Interviewer: The target is an AraC family transcriptional regulator from the Terrabacteria group: MIVYMNEHFRDPNLTIAKIAESSGYSLSHFSKAFKLYMGHSPISHLNRLRLSEARYLLHTTHLPFKEIALQCGFKNISTFTESFKQSIGILPKDYRKKYQTALVN

The starting antibody Fv, numbered sequentially along each chain, is: VH: QVQLVQSGAEVKKPGESLKISCKGSGYTFTDYDIGWVRQKPGKGLEWVGIIFSGFGFIRYSPSFQGLVTFSADKSSSTAYLQWSSLQASDTAIYYCARAVKIEEKKGVGVWGQGTTVTVSS VL: QSVLTQPPSASGTPGQRVTISCSGGSSNIVYSGVNWYQQLPATAPKLLIYNDNKRPSGVSDRFSGSKSGTSASLAISGLQSVDEADYFCAAIDARTGTALFGGGTKLTVL

Modelled complex:
């Protein structure tokens, strides 16, 4: 279940229902089992994976924010920006300004 | 002075585990990425991956995914690279390097001195 | 291109200007800062240029970097015998998130 999510989180059409189905579980059973094991909901975990990838791309690339959002599995830049600020506390542009690094020194 | 000091040379046999270290000093460890780079004897540089201990992320090169593990200890400002089962093809020098922030006026490139790992029967 | 291509060797005489190319593609050199590293014999690599054209503290202004389209270039002016080393370019492939090193260029000072 977690391996599948780690491999497919970039698909903007991925739903928790599709993940449960691919694992042979009902949505209800998947969500309950996932939360018991991980300590947070499946959707929260999916968002954590997407935002972790976004931070990596903000650190290491000059990609436009729209492209980062798309590559990370967000449906649009507005959803990405809002989710990023809620999780990190600053906008993607301010994050990039503070943390963008040269590749592998 | 910003420094990365790596653990000493290792001579191992195939199948053994190994954990090597990269200790940072002279800066706020959680503010910078640490990259790992491999260089086999007589060959060029290969990216192993990168770890950021601040907000936390790890990225492995596809060639190393599942073969190595990165970790860090914030309290000791130390990054680690480890293998659960070494192979002879892992024989190389392993460098850690601190990323330079693009907005930093006086960027300083910092590399560890390298850890030589020799894996042979 | 999903790789960074450098000439395997370059040469020059003291005082000359030498350039080393790094050829890539739209998914790496265009959307990534390009770094250059110098590796003297039997030593750790040293950052020479970062983010296409910036020099870190302690690097001579004889070294300069540039980028045009899908190619990057390292220039060394006033060539000196101590410049004899391997030189590597690096960038990230923004599509896959993979860091890439060029194969390296061995510079010989004649």
């Amino acid at each position: 279940m977690i391996v599948y999510m780690n491999e497919h989180f970039r698909d903007p059409n991925l739903t928790i229902a599709k993940i449960a189905e691919s694992s042979g579980y009902s949505l209800s059973h998947f969500s309950k089992a996932f939360k018991l094991y991980m300590g947070h909901s499946p959707i929260s975990h999916l968002n954590r994976l997407r935002l972790s990838e976004a931070r990596y791309l903000l650190h290491t690339t000059h990609l436009p924010f729209k492209e980062i959002a798309l590559q990370c599995g967000f449906k649009n830049i507005s959803t990405f920006t809002e989710s990023f600020k809620q999780s990190i506390g600053i906008l993607p542009k301010d994050y990039r300004k503070k943390y963008q690094t040269a590749l592998v020194n | 002075q910003v420094q990365l000091v790596q653990s000493g040379a290792e001579v191992k046999k195939p199948g053994e585990s190994l954990k090597i270290s990269c200790k940072g000093s002279g800066y706020t460890f959680t503010d910078y990425d640490i990259g790992w780079v491999r260089q086999k004897p007589g060959k060029g540089l290969e990216w192993v991956g990168i770890i950021f201990s601040g907000f936390g992320f790890i990225r492995y090169s596809p060639s190393f995914q599942g073969l190595v593990t990165f970790s860090a200890d914030k309290s000791s400002s130390t990054a680690y690279l480890q293998w659960s089962s070494l192979q002879a093809s892992d024989t190389a020098i392993y460098y850690c390097a601190r990323a330079v922030k693009i907005e930093e006026k006086k960027g300083v490139g910092v590399w560890g001195q390298g850890t030589t790992v020799t894996v042979s029967s | 291109q999903s790789v960074l291509t450098q000439p395997p060797s370059a040469s020059g005489t003291p005082g000359q200007r030498v350039t080393i190319s790094c050829s890539g593609g739209s998914s790496n050199i265009v959307y990534s800062g390009v770094n250059w590293y110098q590796q003297l014999p039997a030593t750790a690599p040293k950052l020479l240029i970062y983010n296409d054209n910036k020099r870190p503290s302690g690097v001579s202004d004889r070294f300069s970097g540039s980028k045009s389209g899908t190619s990057a270039s390292l220039a060394i002016s006033g060539l000196q015998s101590v410049d004899e080393a391997d030189y590597f370019c690096a960038a990230i492939d923004a599509r896959t998130g993979t860091a890439l090193f060029g194969g390296g260029t061995k510079l010989t000072v004649l």

Designer: All structures and outcomes here are computed predictions, not measurements.

Interviewer: What does VL Y31L do?

Designer: It ranks worse than the start. VL Tyr31 lies against target Leu63 and Pro64 and shares a backbone hydrogen bond with His62. The variant has no reliable pose, but leucine may cover that patch less well than a ring.

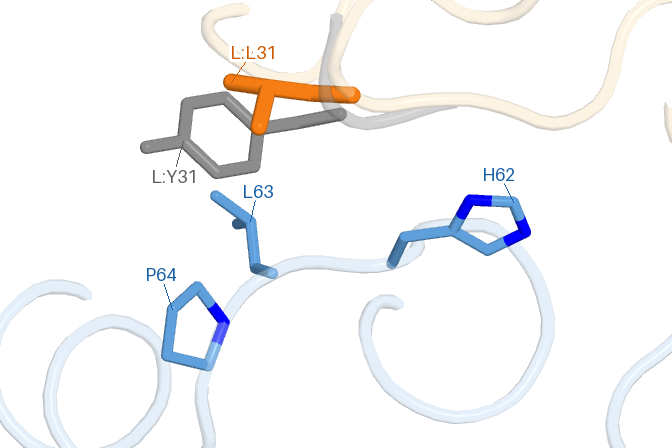
VL Y31L near target His62, Leu63 and Pro64, with the old side chain gray, the new one orange and target residues blue. Each close-up shows one of several predicted models, with close polar atoms joined by dashes; only those that persist from model to model count as bonds in the text.

Interviewer: And VH G56Q, A99S and V110S with VL N51T?

Designer: They underperform in silico. Originally, the backbones of VH Gly56 and Ala99 hydrogen-bond to target Arg55 and Asn105 respectively, and VL Asn51 bonds to target His62. The variant cannot be placed confidently, and no single substitution can be blamed.

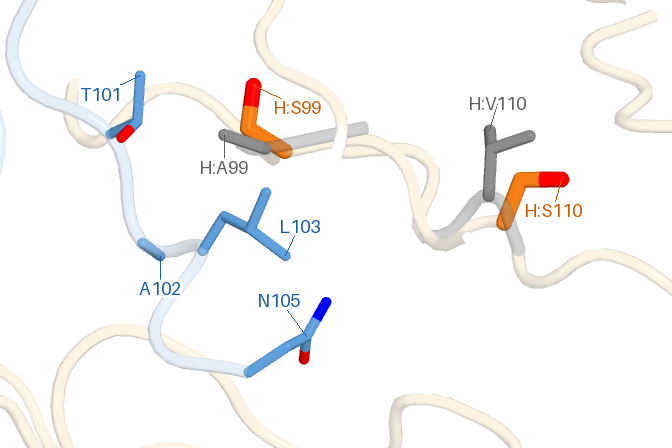
VH A99S and V110S near target Thr101, Ala102, Leu103 and Asn105.

Interviewer: What about VH I102F?

Designer: It is a poorer predicted binder. In CDR-H3, VH Ile102 pairs backbones with target Gln100 and rests against it and Thr101. A rigid ring may fit badly there, though the new pose is uncertain.

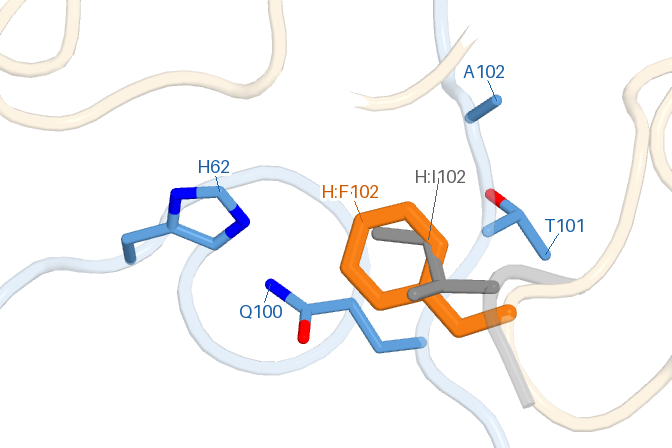
VH I102F near target His62, Gln100, Thr101 and Ala102.

Interviewer: How about VH I50H and G56Y with VL N51S and I92F?

Designer: This variant ranks worse. It replaces two aliphatic contacts, VH Ile50 on target Tyr56 and VL Ile92 on target Thr60, Thr61 and Leu103. Without a dependable pose, the cause stays open.

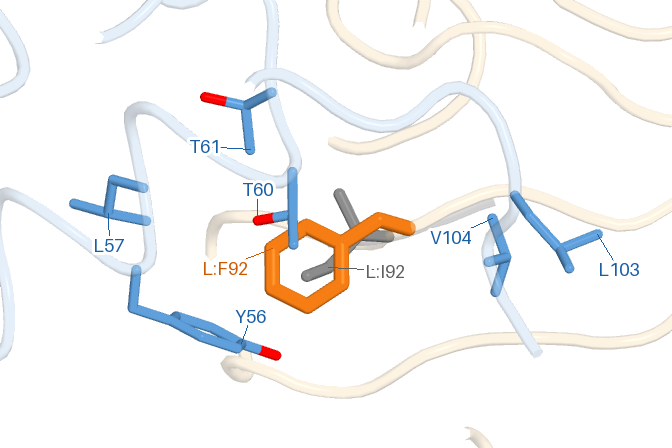
VL I92F near target Thr60, Thr61 and Leu103.

Interviewer: And VH F55E, A99G and V100H with VL I92N?

Designer: It ranks about the same, so the start remains the running best. VH Glu55 trades hydrophobic packing for a salt bridge with target Arg55, and VL Asn92 hydrogen-bonds to the target's Thr60 backbone. Backbone bonds lost elsewhere may offset these gains.

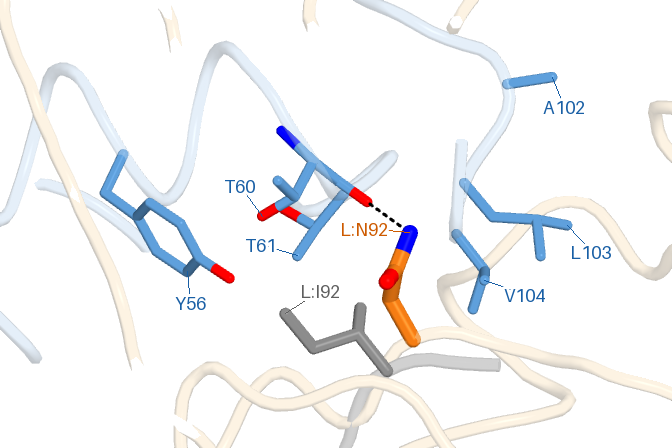
VL I92N near target Thr60, Thr61 and Leu103.

Interviewer: What happens with VH V100P and E103R?

Designer: The pair outperforms the start in silico and becomes the running best. VH Pro100 keeps the backbone bond to target Ala102 and adds packing there, while VH Arg103 touches target Lys97 as glutamate did. VH Lys101 gains a bond to the target's Lys98 backbone. Proline may steady CDR-H3, but either substitution could be responsible.

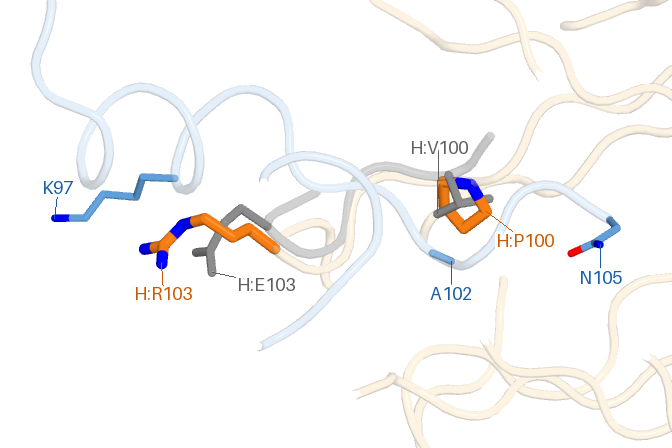
VH V100P and E103R near target Lys97, Ala102 and Asn105.

Interviewer: What does adding VL A99L do?

Designer: It ranks worse. Alanine only grazes target Leu103 and Asn105, whereas leucine presses against Leu103 and Val104. The added packing does not explain the decline.

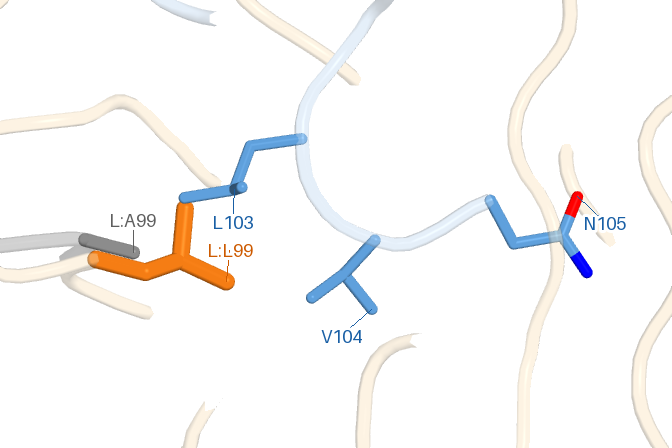
VL A99L near target Leu103, Val104 and Asn105.

Interviewer: And VH G35L and I102L with VL Y50F and G97W?

Designer: That is a far poorer predicted binder, with no trustworthy pose. VH Gly35 sits beside target Val104, and the VL Gly97 backbone bonds to target Tyr56. Bulk at these glycines may crowd the interface, although neither substitution is isolated.

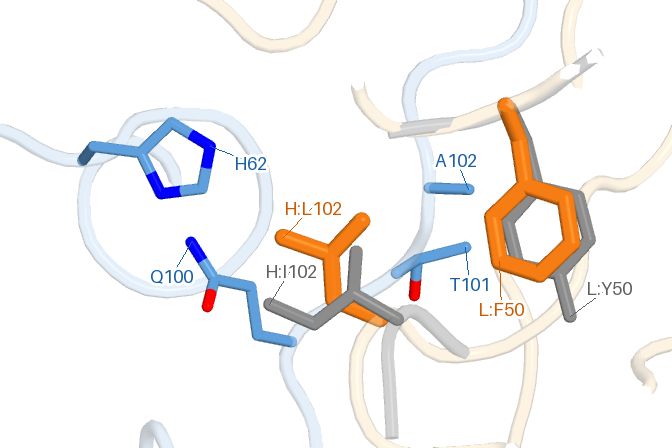
VH I102L and VL Y50F near target His62, Gln100, Thr101 and Ala102.

Interviewer: How does VH D33R fare?

Designer: It underperforms in silico. In CDR-H1, VH Asp33 hydrogen-bonds to target His59 and Thr101. Arginine bonds to target Thr60, Thr101 and the Ala102 backbone but gives up His59, which may matter more. VH Phe52 and Phe55 also lose packing on target Ile88, Tyr95 and Tyr99.

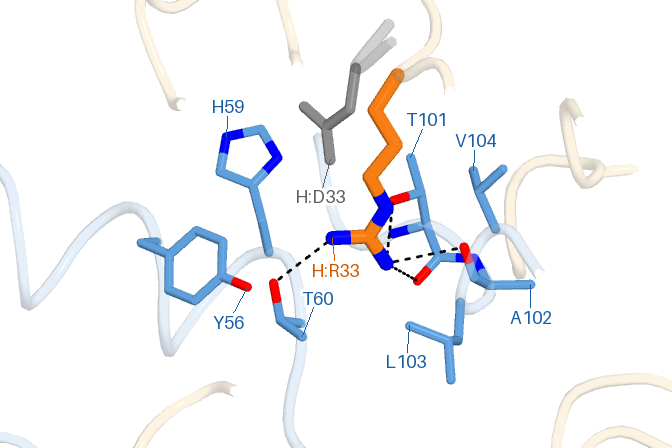
VH D33R near target His59, Thr60, Thr101 and Ala102.

Interviewer: And VH D33Y?

Designer: It ranks better and is carried forward. Tyrosine keeps the hydrogen bond to target His59 while contacting Tyr56, His59, Thr101 and Val104. It seems to suit this site by spanning the target's helix and tail while retaining a polar group. The same phenylalanine contacts disappear as with arginine, so their loss alone cannot explain that result.

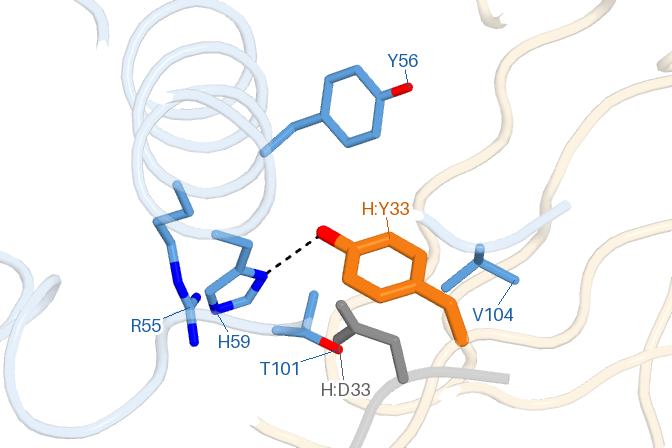
VH D33Y near target Tyr56, His59, Thr101 and Val104.

Interviewer: What about VH R59K with VL N35F?

Designer: The variant ranks far worse. VH Lys59 preserves arginine's contacts, including the salt bridge to target Glu53. VL Phe35, however, loses asparagine's hydrogen bond to the target's Leu103 backbone, and several VH contacts with target Val104 vanish. That implicates VL N35F without proving it.

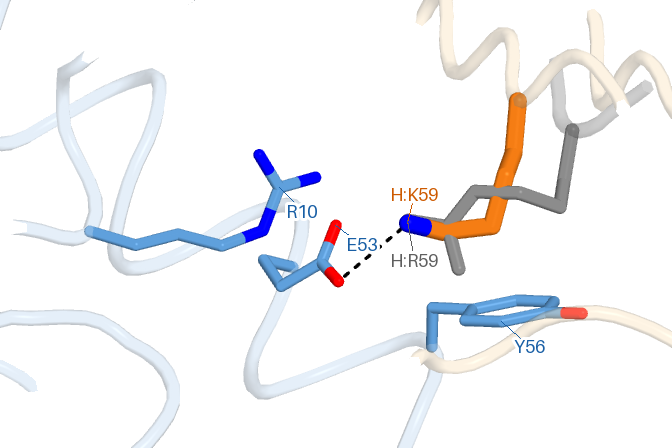
VH R59K near target Arg10, Glu53 and Tyr56.

Interviewer: And VH F55R with P100S?

Designer: They underperform heavily in silico. VH Phe55 now lies against target Ser52, Arg55 and His59, and arginine puts a like charge beside that Arg55. VH Ser100 keeps the backbone bond to target Ala102 but loses the packing. Both repulsion and a looser fit could contribute.

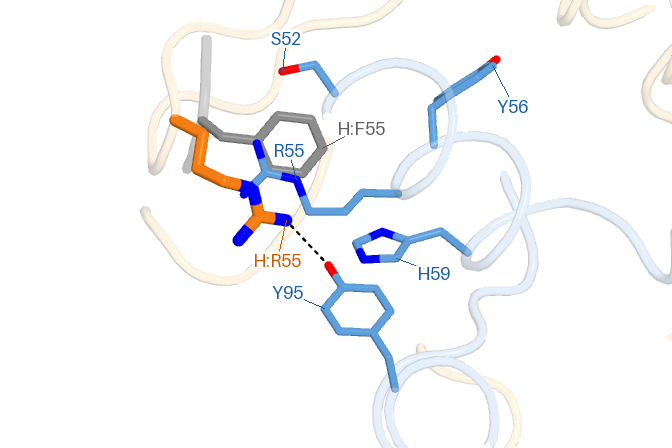
VH F55R near target Ser52, Arg55 and His59.

Interviewer: What do VL N51I and A94G do?

Designer: They make a much poorer predicted binder, whose pose is unresolved. Isoleucine cannot reproduce VL Asn51's hydrogen bond to target His62, and glycine lacks the methyl that VL Ala94 sets against target Thr61 and Leu63. Either loss might matter.

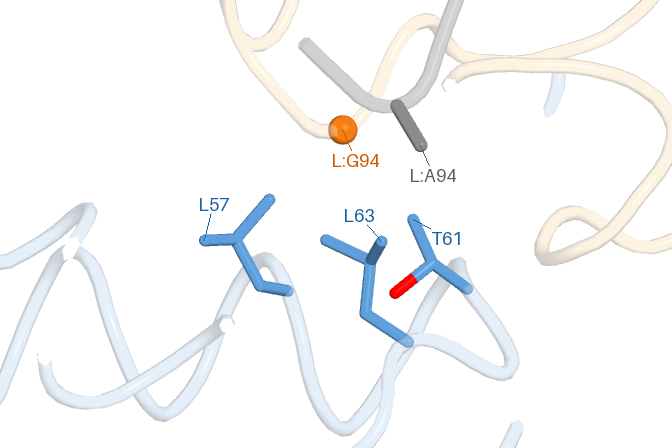
VL A94G near target Leu57, Thr61 and Leu63.

Interviewer: How about VH F55V with VL G33A?

Designer: This pair ranks far worse. VH Val55 only brushes target Arg55, probably being too short to replace the ring. VL Ala33 gains a backbone bond to target His62, but several VH contacts with target Val104 are lost.

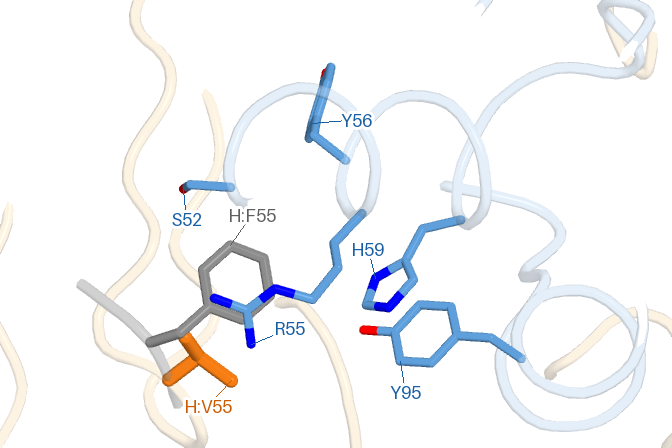
VH F55V near target Ser52, Arg55 and His59.

Interviewer: And VH P100I, G107P and V108K with VL A99L?

Designer: It is a better predicted binder and the new running best. VH Ile100 retains the backbone bond and packing at target Ala102 and also reaches Asn105. VL Leu99 meets target Val104, while VH Pro107 and Lys108, like their predecessors, make no persistent target contact. Since VL A99L ranked worse alone, it either depends on context or is outweighed by the other substitutions.

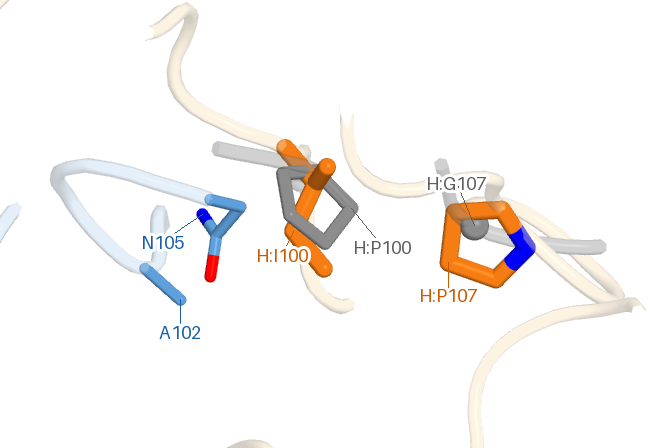
VH P100I and G107P, shown with target Ala102 and Asn105.

Interviewer: What does VH F57N do?

Designer: It ranks far worse. In CDR-H2, VH Phe57 covers target Ser52 and Tyr56. Asparagine offers only a hydrogen bond to that serine, and nearby VH Phe55 loses its contacts with target Ser52 and Arg55. The polar bond appears a poor exchange for aromatic packing along this helix.

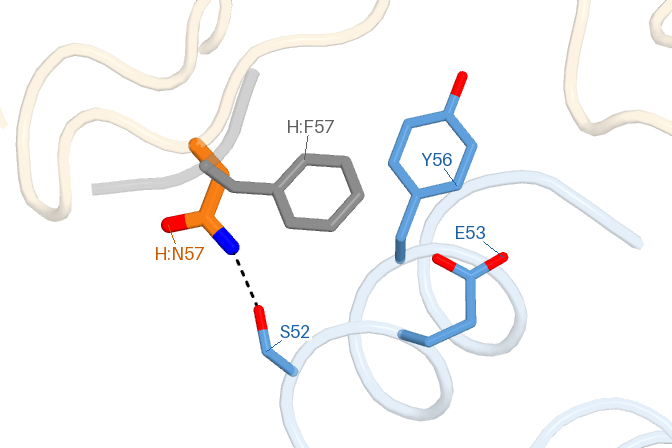
VH F57N near target Ser52, Glu53 and Tyr56.

Interviewer: And VH Y33F with G109A?

Designer: It underperforms in silico. VH Phe33 still contacts target Tyr56, His59 and Leu103 but loses the His59 hydrogen bond and Thr101 packing. That suggests the hydroxyl matters, though VH Ala109, which loses glycine's faint contact with target Asn105, may contribute.

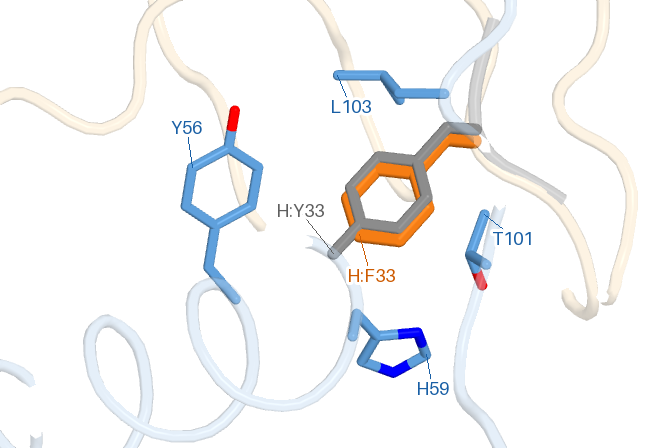
VH Y33F near target Tyr56, His59, Thr101 and Leu103.

Interviewer: Which design is best overall?

Designer: The one carrying VH D33Y, V100I, E103R, G107P and V108K with VL A99L. It ranks far better than the start and has a confident predicted interface: VH: QVQLVQSGAEVKKPGESLKISCKGSGYTFTDYYIGWVRQKPGKGLEWVGIIFSGFGFIRYSPSFQGLVTFSADKSSSTAYLQWSSLQASDTAIYYCARAIKIREKKPKGVWGQGTTVTVSS VL: QSVLTQPPSASGTPGQRVTISCSGGSSNIVYSGVNWYQQLPATAPKLLIYNDNKRPSGVSDRFSGSKSGTSASLAISGLQSVDEADYFCAAIDARTGTLLFGGGTKLTVL

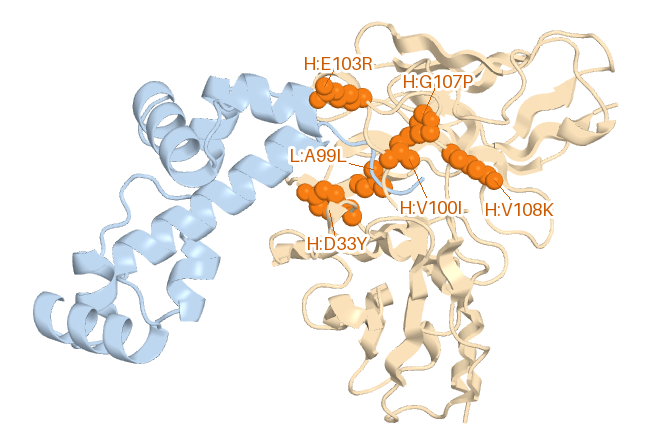
The final complex, with the target pale blue, the binder pale orange and side chains that differ from the start as orange spheres.

Interviewer: What does this target want from a binder?

Designer: Along the target helix from Ser52 to His59, the predictions favor aromatics: phenylalanine at VH 57, probably also at VH 55, and tyrosine at VH 33, which both packs and bonds to target His59. VH Arg59 adds a salt bridge to target Glu53.

For the target's tail, Gln100 to Asn105, they favor backbone pairing with CDR-H3, aliphatic side chains at VH 100 and 102, and a hydrogen-bonding side chain such as VL Asn35. VL Tyr31 and Ala94 cover the target loop around Leu63.

They disfavor arginine at VH 33, a small polar residue at VH 57, a ring at VH 102 and leucine at VL 31. Combined substitutions argue more tentatively against positive charge beside target Arg55, bulk at VH Gly35 or VL Gly97, and hydrophobic replacements for VL Asn35 or Asn51.